Interface variants of a minibinder against a Mucilaginibacter winged helix-turn-helix regulator

The target is a winged helix-turn-helix transcriptional regulator from Mucilaginibacter.

Target sequence: MAQKKTEEFSYPDQFISDVSIALSHPGRISIIRIIARKPGITTGELVEFLPFAQSTVSHHLKELIKTELISVSIDGKRSLYTLNENMWSRFARHYGRLVEELGIPDSHEAEPEQH

Starting binder sequence: QFPSAEDDEFFDTQMFLSTKYDMAMKNGDKAALAEVKKHMKKFGISDKEMKQKVKMFNRLYGSDDDQ

Predicted complex (target, then binder):
Amino acid sequence: MAQKKTEEFSYPDQFISDVSIALSHPGRISIIRIIARKPGITTGELVEFLPFAQSTVSHHLKELIKTELISVSIDGKRSLYTLNENMWSRFARHYGRLVEELGIPDSHEAEPEQH
Amino acid sequence: QFPSAEDDEFFDTQMFLSTKYDMAMKNGDKAALAEVKKHMKKFGISDKEMKQKVKMFNRLYGSDDDQ
């Protein structure tokens, strides 16, 4: 009987993975872009920018809230959305470090900007 | 049968509140839980009702990222 291998993943790797899952649908990327431009947007307003039914938008918002990529504040009986800037800054740092560790040359690195 | 725009917004708000409740309970985040409970009190939602909402919304939307 094969035993499931138990591994402790580092926080940066687990965090990058969790955020990547949240970003794995282009609809959620569109939602993030809209919220960035219109902080405090409601679901009803958000739906007007997207080719989705409201129930689909709500599902995507739940996924983004679970990963804390967006914040929700409650105003009366409605929800207002903003980006979670601390979480995005953390993702940018960890993802940027991963990319740098890969050592992938930039197209400009063969000719450094010394001119 | 078809919800109004106001009913849709409140349905979503309850879903997001339930999501924040579930996260706060799992993480042991007392400050986040206290904030959620302020809204629960305002809406007349008991702890028992909220636990039921967490289960209902997780079932409706596929909660595989609950690990």
């Amino acid at each position: 009987m094969a035993q499931k291998k138990t591994e402790e993943f580092s926080y940066p790797d687990q965090f990058i993975s969790d955020v990547s899952i949240a970003l794995s649908h282009p609809g959620r990327i569109s939602i993030i872009r809209i919220i960035a431009r219109k902080p405090g947007i409601t679901t009803g307003e958000l739906v007007e920018f997207l080719p989705f039914a409201q129930s689909t938008v709500s599902h995507h918002l739940k996924e983004l809230i679970k990963t804390e990529l967006i914040s929700v504040s409650i105003d009366g009986k409605r929800s207002l959305y903003t980006l979670n800037e601390n979480m995005w800054s953390r993702f940018a740092r960890h993802y940027g470090r991963l990319v740098e560790e890969l050592g992938i040359p930039d197209s400009h690195e063969a000719e450094p900007e010394q001119h | 049968q078809f919800p109004s725009a106001e009913d849709d917004e409140f349905f979503d708000t309850q879903m997001f509140l339930s999501t924040k409740y579930d996260m706060a309970m799992k993480n042991g985040d007392k400050a986040a839980l206290a904030e959620v409970k302020k809204h629960m009190k305002k809406f007349g939602i008991s702890d028992k009702e909220m636990k039921q909402k967490v289960k209902m919304f997780n079932r409706l939307y596929g909660s595989d990222d609950d690990q």

All structures and outcomes described here are computed predictions, and none has been measured experimentally.

The first mutant carries T13D in helix 1, where the threonine rests on target I74 and K77 and hydrogen bonds to S79 and the backbone of K77 and S79. In the model, this edit greatly hurts binding relative to the start, which remains the working design. The mutant cannot be placed reliably on the target, probably because aspartate lacks both the hydroxyl donor and the methyl group of threonine.

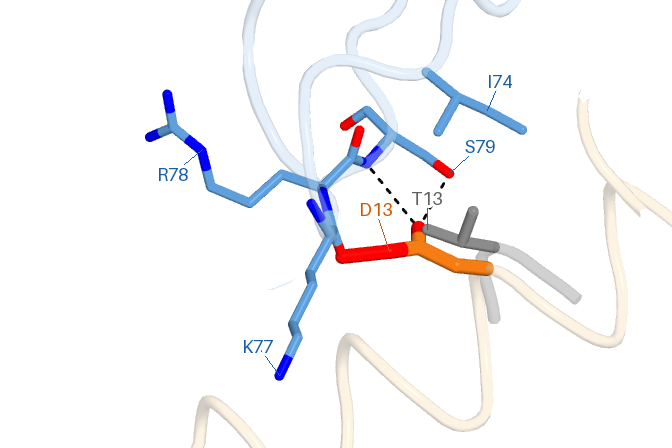
T13D beside target I74, K77, R78 and S79, with the old side chain gray, the new one orange and target residues blue. Throughout, dashed lines are the polar contacts of just the one model drawn; the description keeps to bonds found in a majority of the models.

M23K replaces a helix 1 methionine lying against target K66 and E68, and S63A changes a loop serine with no persistent contact. Following these edits, predicted binding is sharply reduced, and both are dropped. No dependable bound arrangement emerges. Repulsion between the new lysine and target K66 is plausible, although the two edits are not separated.

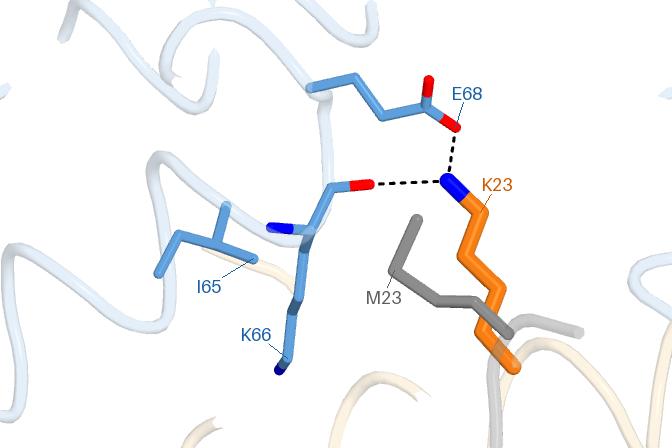
M23K with target I65, K66 and E68.

F43L alters a helix 2 ring that covers target I74, G76 and K77, while N58Y alters a helix 3 asparagine that hydrogen bonds to target K62. The pair is predicted to be highly detrimental and is not kept. The binding geometry becomes uncertain, which could reflect reduced packing, loss of the asparagine's bond, or both.

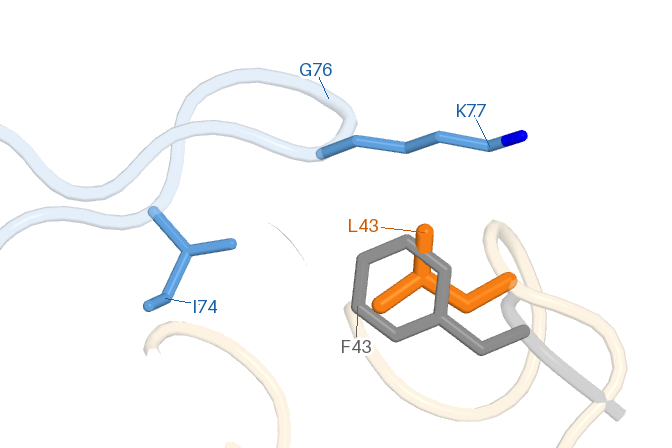
F43L with target I74, G76 and K77.

The next mutant combines M15W with N58E. M15, in helix 1, contacts target S58 and K62, the lysine that binder N58 also engages. After these edits, the binder is expected to bind more loosely, so the working design stands. The new contacts are unresolved. Glutamate could in principle pair with the lysine, but its extra length or the bulk of tryptophan may fit poorly.

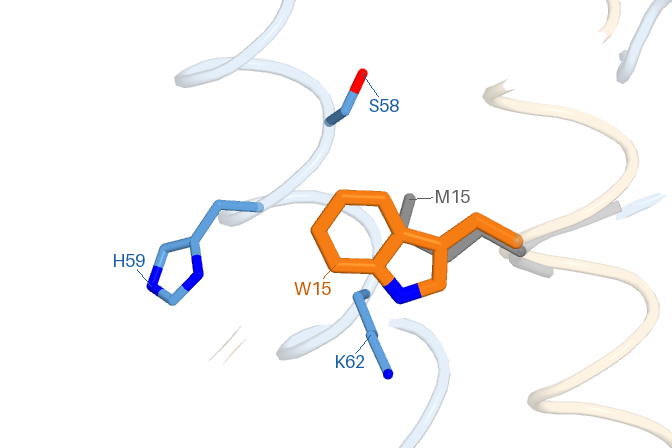
M15W with target S58, H59 and K62.

D8F replaces a helix 1 aspartate that only grazes target Q54. Evaluated computationally, the edit helps binding, and it enters the working design. F8 lies against target Q54, and binder E9 gains a hydrogen bond to the backbone of target G44. The benefit may come from a longer reach toward Q54 or from removing a negative charge at the edge of the interface.

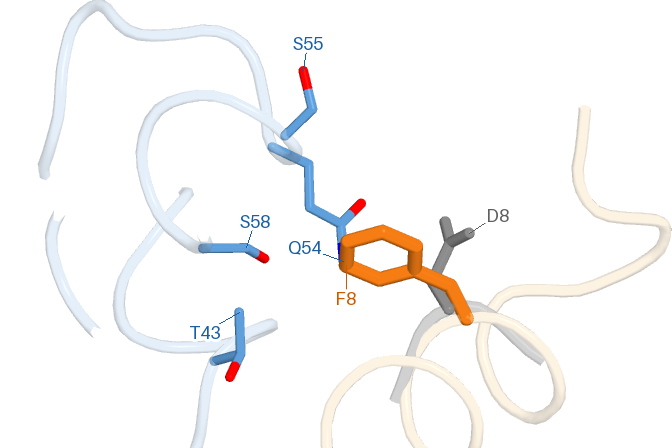
D8F with target T43, Q54, S55 and S58.

F16P changes a helix 1 residue nestled among target L61, K62, I65, S79 and Y81. Following this edit, modelled binding is greatly reduced, and F16 stays. No reliable complex is obtained. Proline removes the ring and also lacks the backbone amide hydrogen that a helix needs, so it probably distorts the main binding helix.

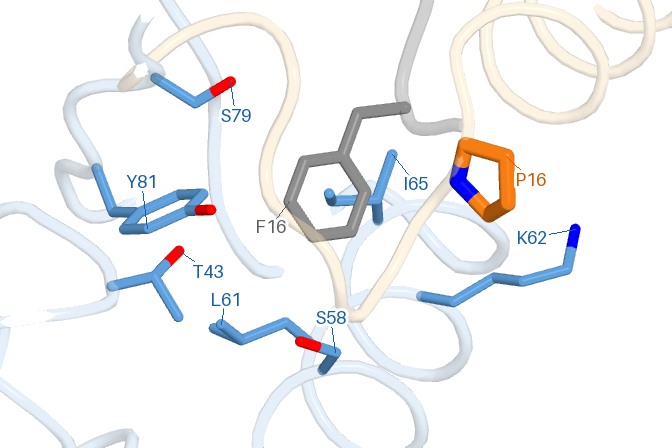
F16P, superimposed on the working design's pose, with target T43, S58, L61, K62, I65, S79 and Y81.

F57W enlarges a helix 3 residue in marginal contact with target K62. Applied to this binder, it is predicted to be strongly detrimental and is rejected. W57 remains at the fringe of K62, binder D12 gains a hydrogen bond to target Q54, and binder F43 loses contact with target K77. These small shifts do not explain so large an effect.

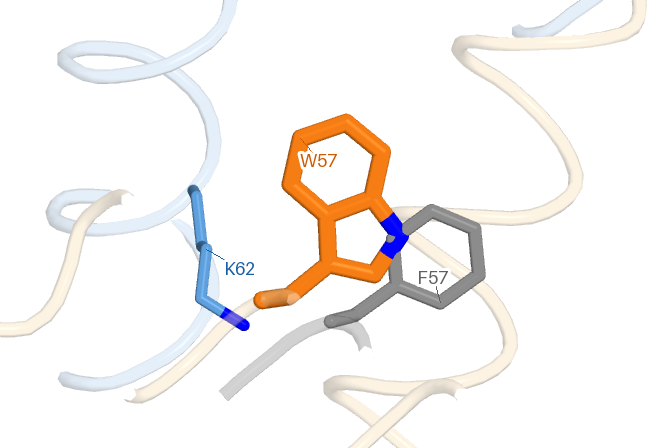
F57W with target K62.

F8Q exchanges the ring resting on target Q54 for a neutral polar side chain. After this edit, the binder is expected to bind about as before, and F8 is retained. Q8 also lies against Q54, and binder D12 gains a hydrogen bond to that target residue. Aromaticity therefore seems unnecessary here, and what glutamine and phenylalanine share is greater length than aspartate and no charge.

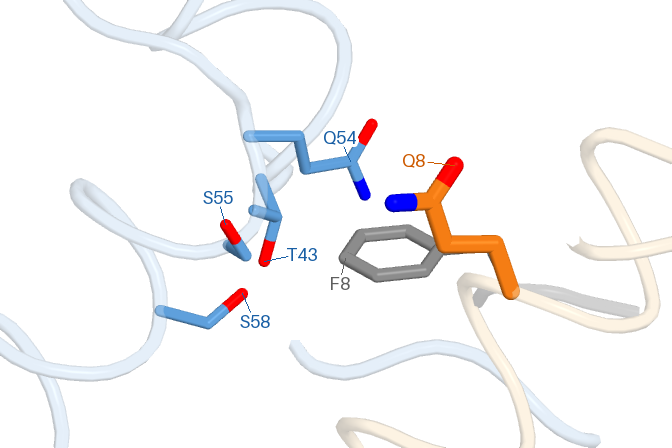
F8Q with target T43, Q54, S55 and S58.

F10I and F16L together remove two helix 1 rings, the first touching target K77 and the second target L61, K62, I65, S79 and Y81. The pair hurts computed binding and is set aside. I10 still meets K77, but L16 keeps only L61 and Y81. Binder F43 loses target I74 and G76, while binder F2 gains target Q54 and binder F8 gains target T43 and V47. The lost packing may outweigh these gains, though neither edit can be blamed alone.

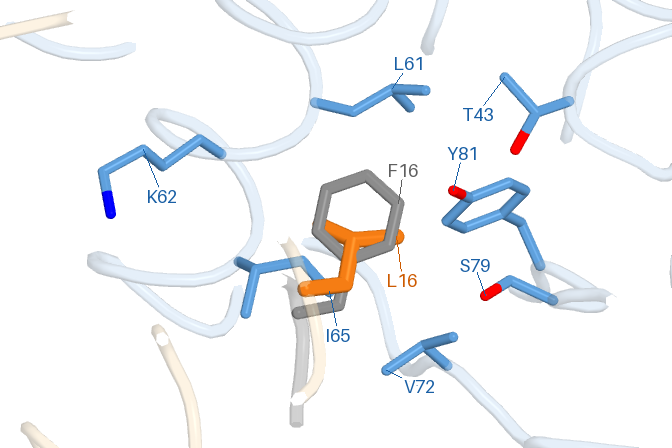
F16L with target T43, L61, K62, I65, V72, S79 and Y81.

H39Y changes a helix 2 histidine that leans on target I74. Following the edit, predicted binding is essentially unaltered, and H39 stays. Tyrosine preserves the I74 contact, while binder K20 gains target I65 and binder F16 loses target K62. Either ring apparently covers the isoleucine adequately.

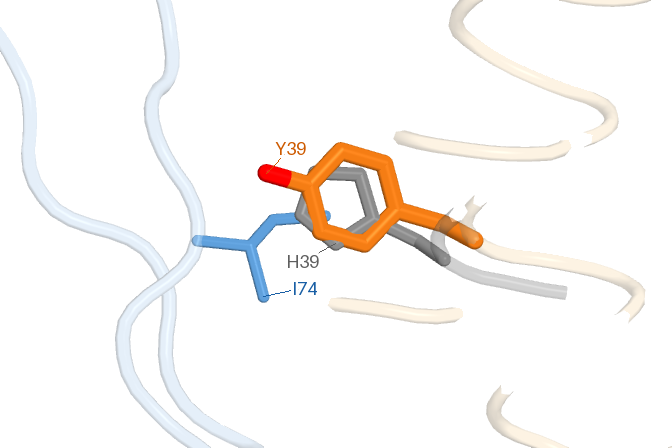
H39Y with target I74.

E9V is paired with F57I. E9, in helix 1, hydrogen bonds to the backbone of target G44 and lies along target R78, whereas binder F57 only brushes target K62. The combination is predicted to be very detrimental and is discarded. Its position on the target is poorly defined. Valine cannot supply the side-chain hydrogen bond, but position 57 is itself sensitive, so either edit could be responsible.

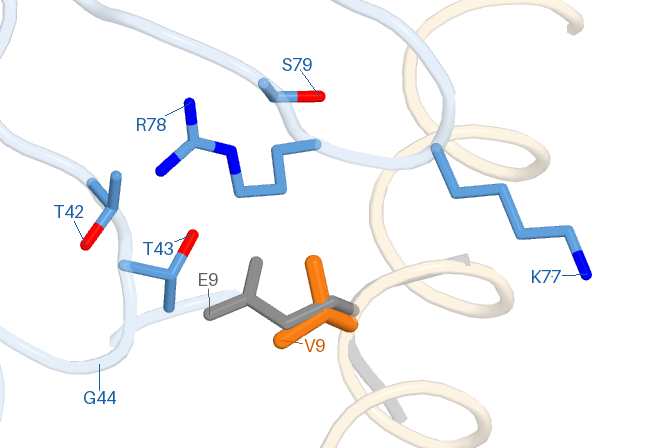
E9V with target T42, T43, G44, K77, R78 and S79.

E9L and F57L place leucine at the same sites, which face target G44 and R78 and the fringe of K62, respectively. After these edits, the modelled binder binds far more loosely, and neither is kept. Again no trustworthy complex results. Leucine suits helices better than valine, so lost glutamate interactions or lost aromatic packing seem likelier causes than poor helix formation.

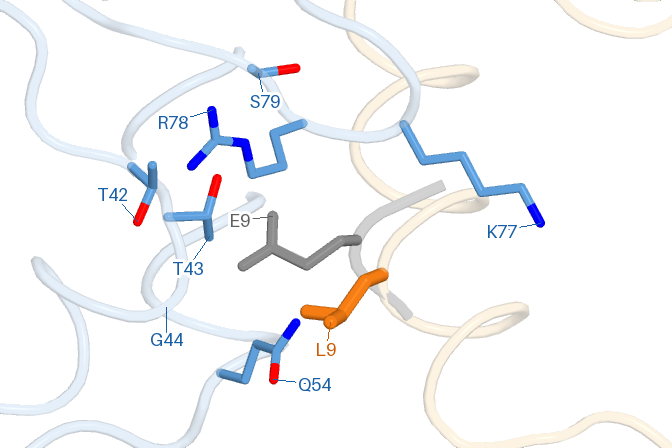
E9L with target T42, T43, G44, Q54, K77, R78 and S79.

M15D replaces the methionine lying across target S58 and K62. When evaluated in the model, it severely hurts binding, and M15 remains. No bound geometry can be assigned with confidence. A nearby lysine does not guarantee a useful salt bridge, and this site probably prefers a flexible nonpolar chain against the lysine's hydrocarbon stem.

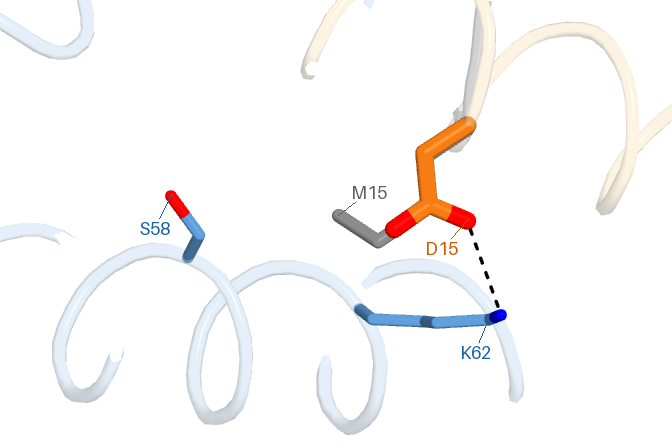
M15D with target S58 and K62.

E9D shortens the glutamate that reaches target G44 and R78, and L17R replaces a helix 1 leucine in slight contact with target I74. Following these edits, computed binding is much reduced, and the working design is unchanged. The contacts cannot be resolved. Aspartate may fall short of the target backbone, or arginine may be poorly accommodated beside the nonpolar I74.

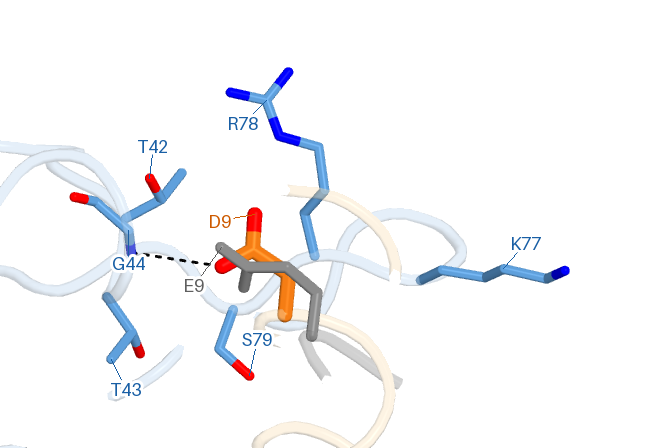
E9D with target T42, T43, G44, K77, R78 and S79.

D12N and K20H both fall in helix 1, where D12 hydrogen bonds to target S58 and binder K20 skims target I65 and V72. The pair is predicted to be beneficial and joins D8F in the working design. N12 keeps the S58 bond and meets target T43, and H20 settles against target I65. Binder F8 gains target T43 and V47, and binder E9 bonds to target T42, although binder F16 loses target K62. A neutral residue 12 may let the helix sit closer to T43, but this mutant alone cannot apportion the credit.

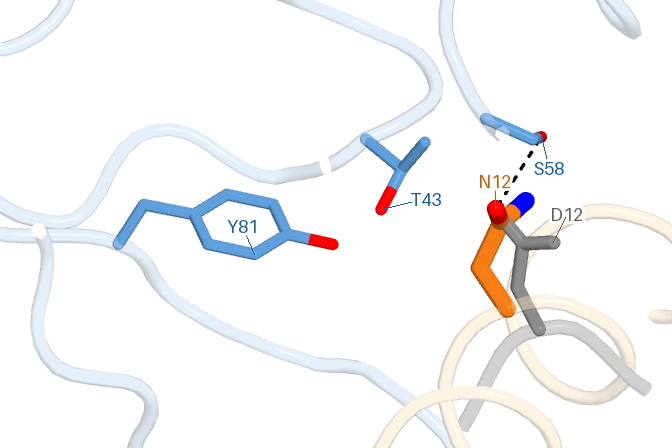
D12N with target T43, S58 and Y81.

N12D, made with H20 in place, restores aspartate where asparagine touches target T43 and bonds to S58. After this edit, the binder is expected to bind much more loosely, so N12 is kept. D12 hydrogen bonds to target T43, Q54 and S58, yet binder F8 loses target V47, and binder E9 loses its packing and backbone bond with target T43. This comparison isolates the advantage of asparagine. The cost of partly burying a carboxylate near binder E9 probably exceeds the value of the added bonds.

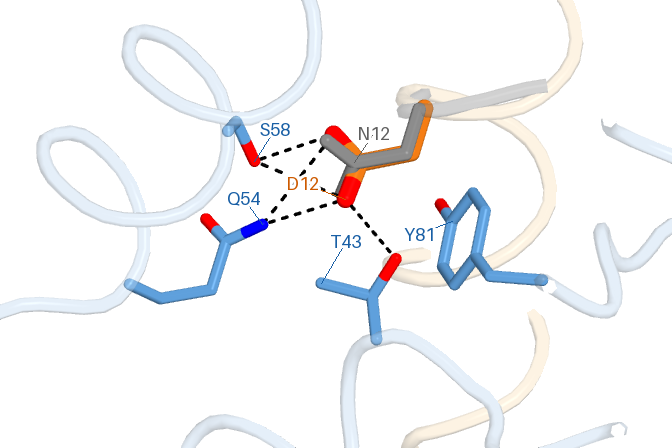
N12D with target T43, Q54, S58 and Y81.

E6D shortens a glutamate early in helix 1 that scarcely reaches target K77. The edit neither helps nor hurts predicted binding and is not carried forward. D6 makes no lasting contact with the target, suggesting that the original one contributes little.

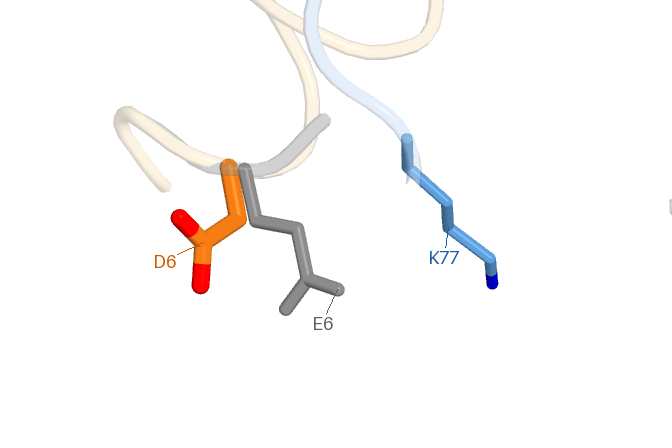
E6D with target K77.

E9A is combined with N58H. E9 now bonds to target T42 and the backbone of T43 and G44 while resting against T43 and R78, and binder N58 bonds to target K62. Following these edits, modelled binding falls steeply, and both are rejected. The mutant has no reliable placement. Alanine cannot sustain the glutamate's network, a plausible cause, though histidine may also contribute.

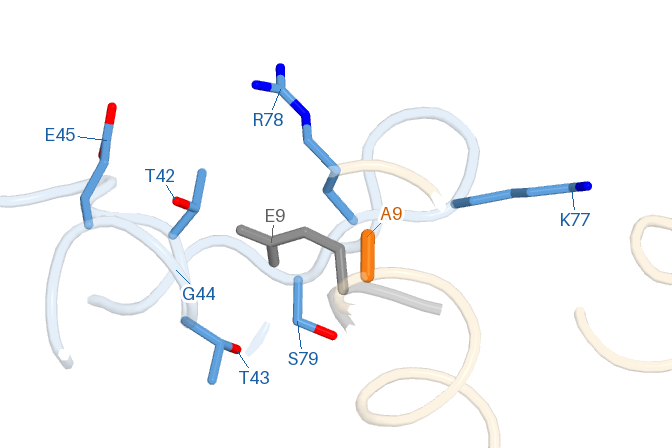
E9A, superimposed on the working design's pose, with target T42, T43, G44, E45, K77, R78 and S79.

F16V replaces the ring that now contacts target L61, I65, V72, S79 and Y81. Applied to this binder, the edit is predicted to be beneficial and is adopted. V16 rests only on V72, which binder H20 now also reaches, and binder M15 loses target S58. The sparser contacts do not readily explain the gain. A compact side chain may let neighbouring residues seat better without the backbone disruption expected of proline. The leucine mutant is not directly comparable, since it also carries F10I and lacks N12 and H20.

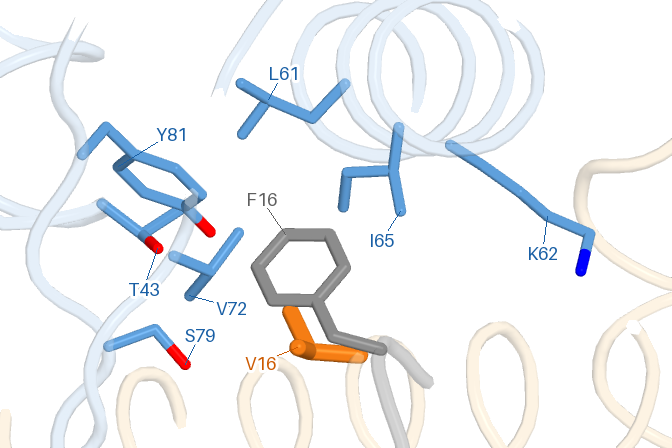
F16V with target T43, L61, K62, I65, V72, S79 and Y81.

The best design overall carries D8F, D12N, F16V and K20H. It has a confidently modelled interface and is predicted to bind far better than the start.

Final binder sequence: QFPSAEDFEFFNTQMVLSTHYDMAMKNGDKAALAEVKKHMKKFGISDKEMKQKVKMFNRLYGSDDDQ

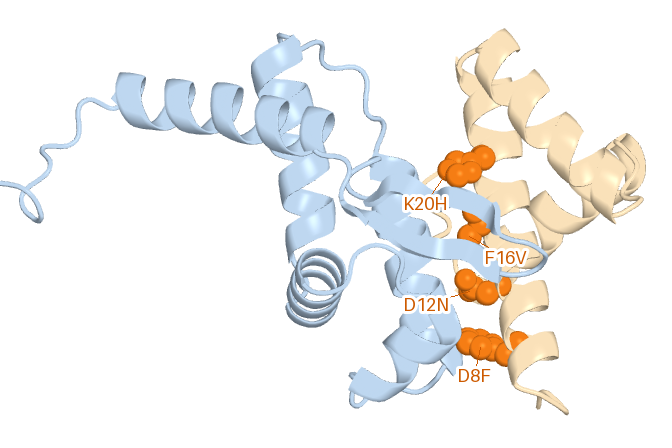
The final complex, with the target pale blue, the binder pale orange and side chains that differ from the start as orange spheres.

The predictions favor a binder whose helix 1 carries most of the interface. Its polar core is E9 against target T42 to G44, a neutral N12 bonding to target T43, S58 and Y81, and T13 against target K77 and S79, although E9 is varied only alongside other edits. Around this core, they favor uncharged phenylalanine or glutamine at position 8, methionine at 15 against target K62, and a compact valine at 16 against target V72. Binder H20 and M23 cover target I65. From the other helices, histidine or tyrosine at 39 meets target I74, binder F43 meets target G76 and K77, and binder N58 and Y61 engage target K62.

The predictions disfavor aspartate at positions 8, 12, 13 and 15, proline at 16 and tryptophan at 57. Paired edits also suggest caution in replacing binder E9, M23, F43 or N58. Overall, they favor uncharged, suitably sized side chains around the E9 anchor over simply adding hydrogen bonds or bulk.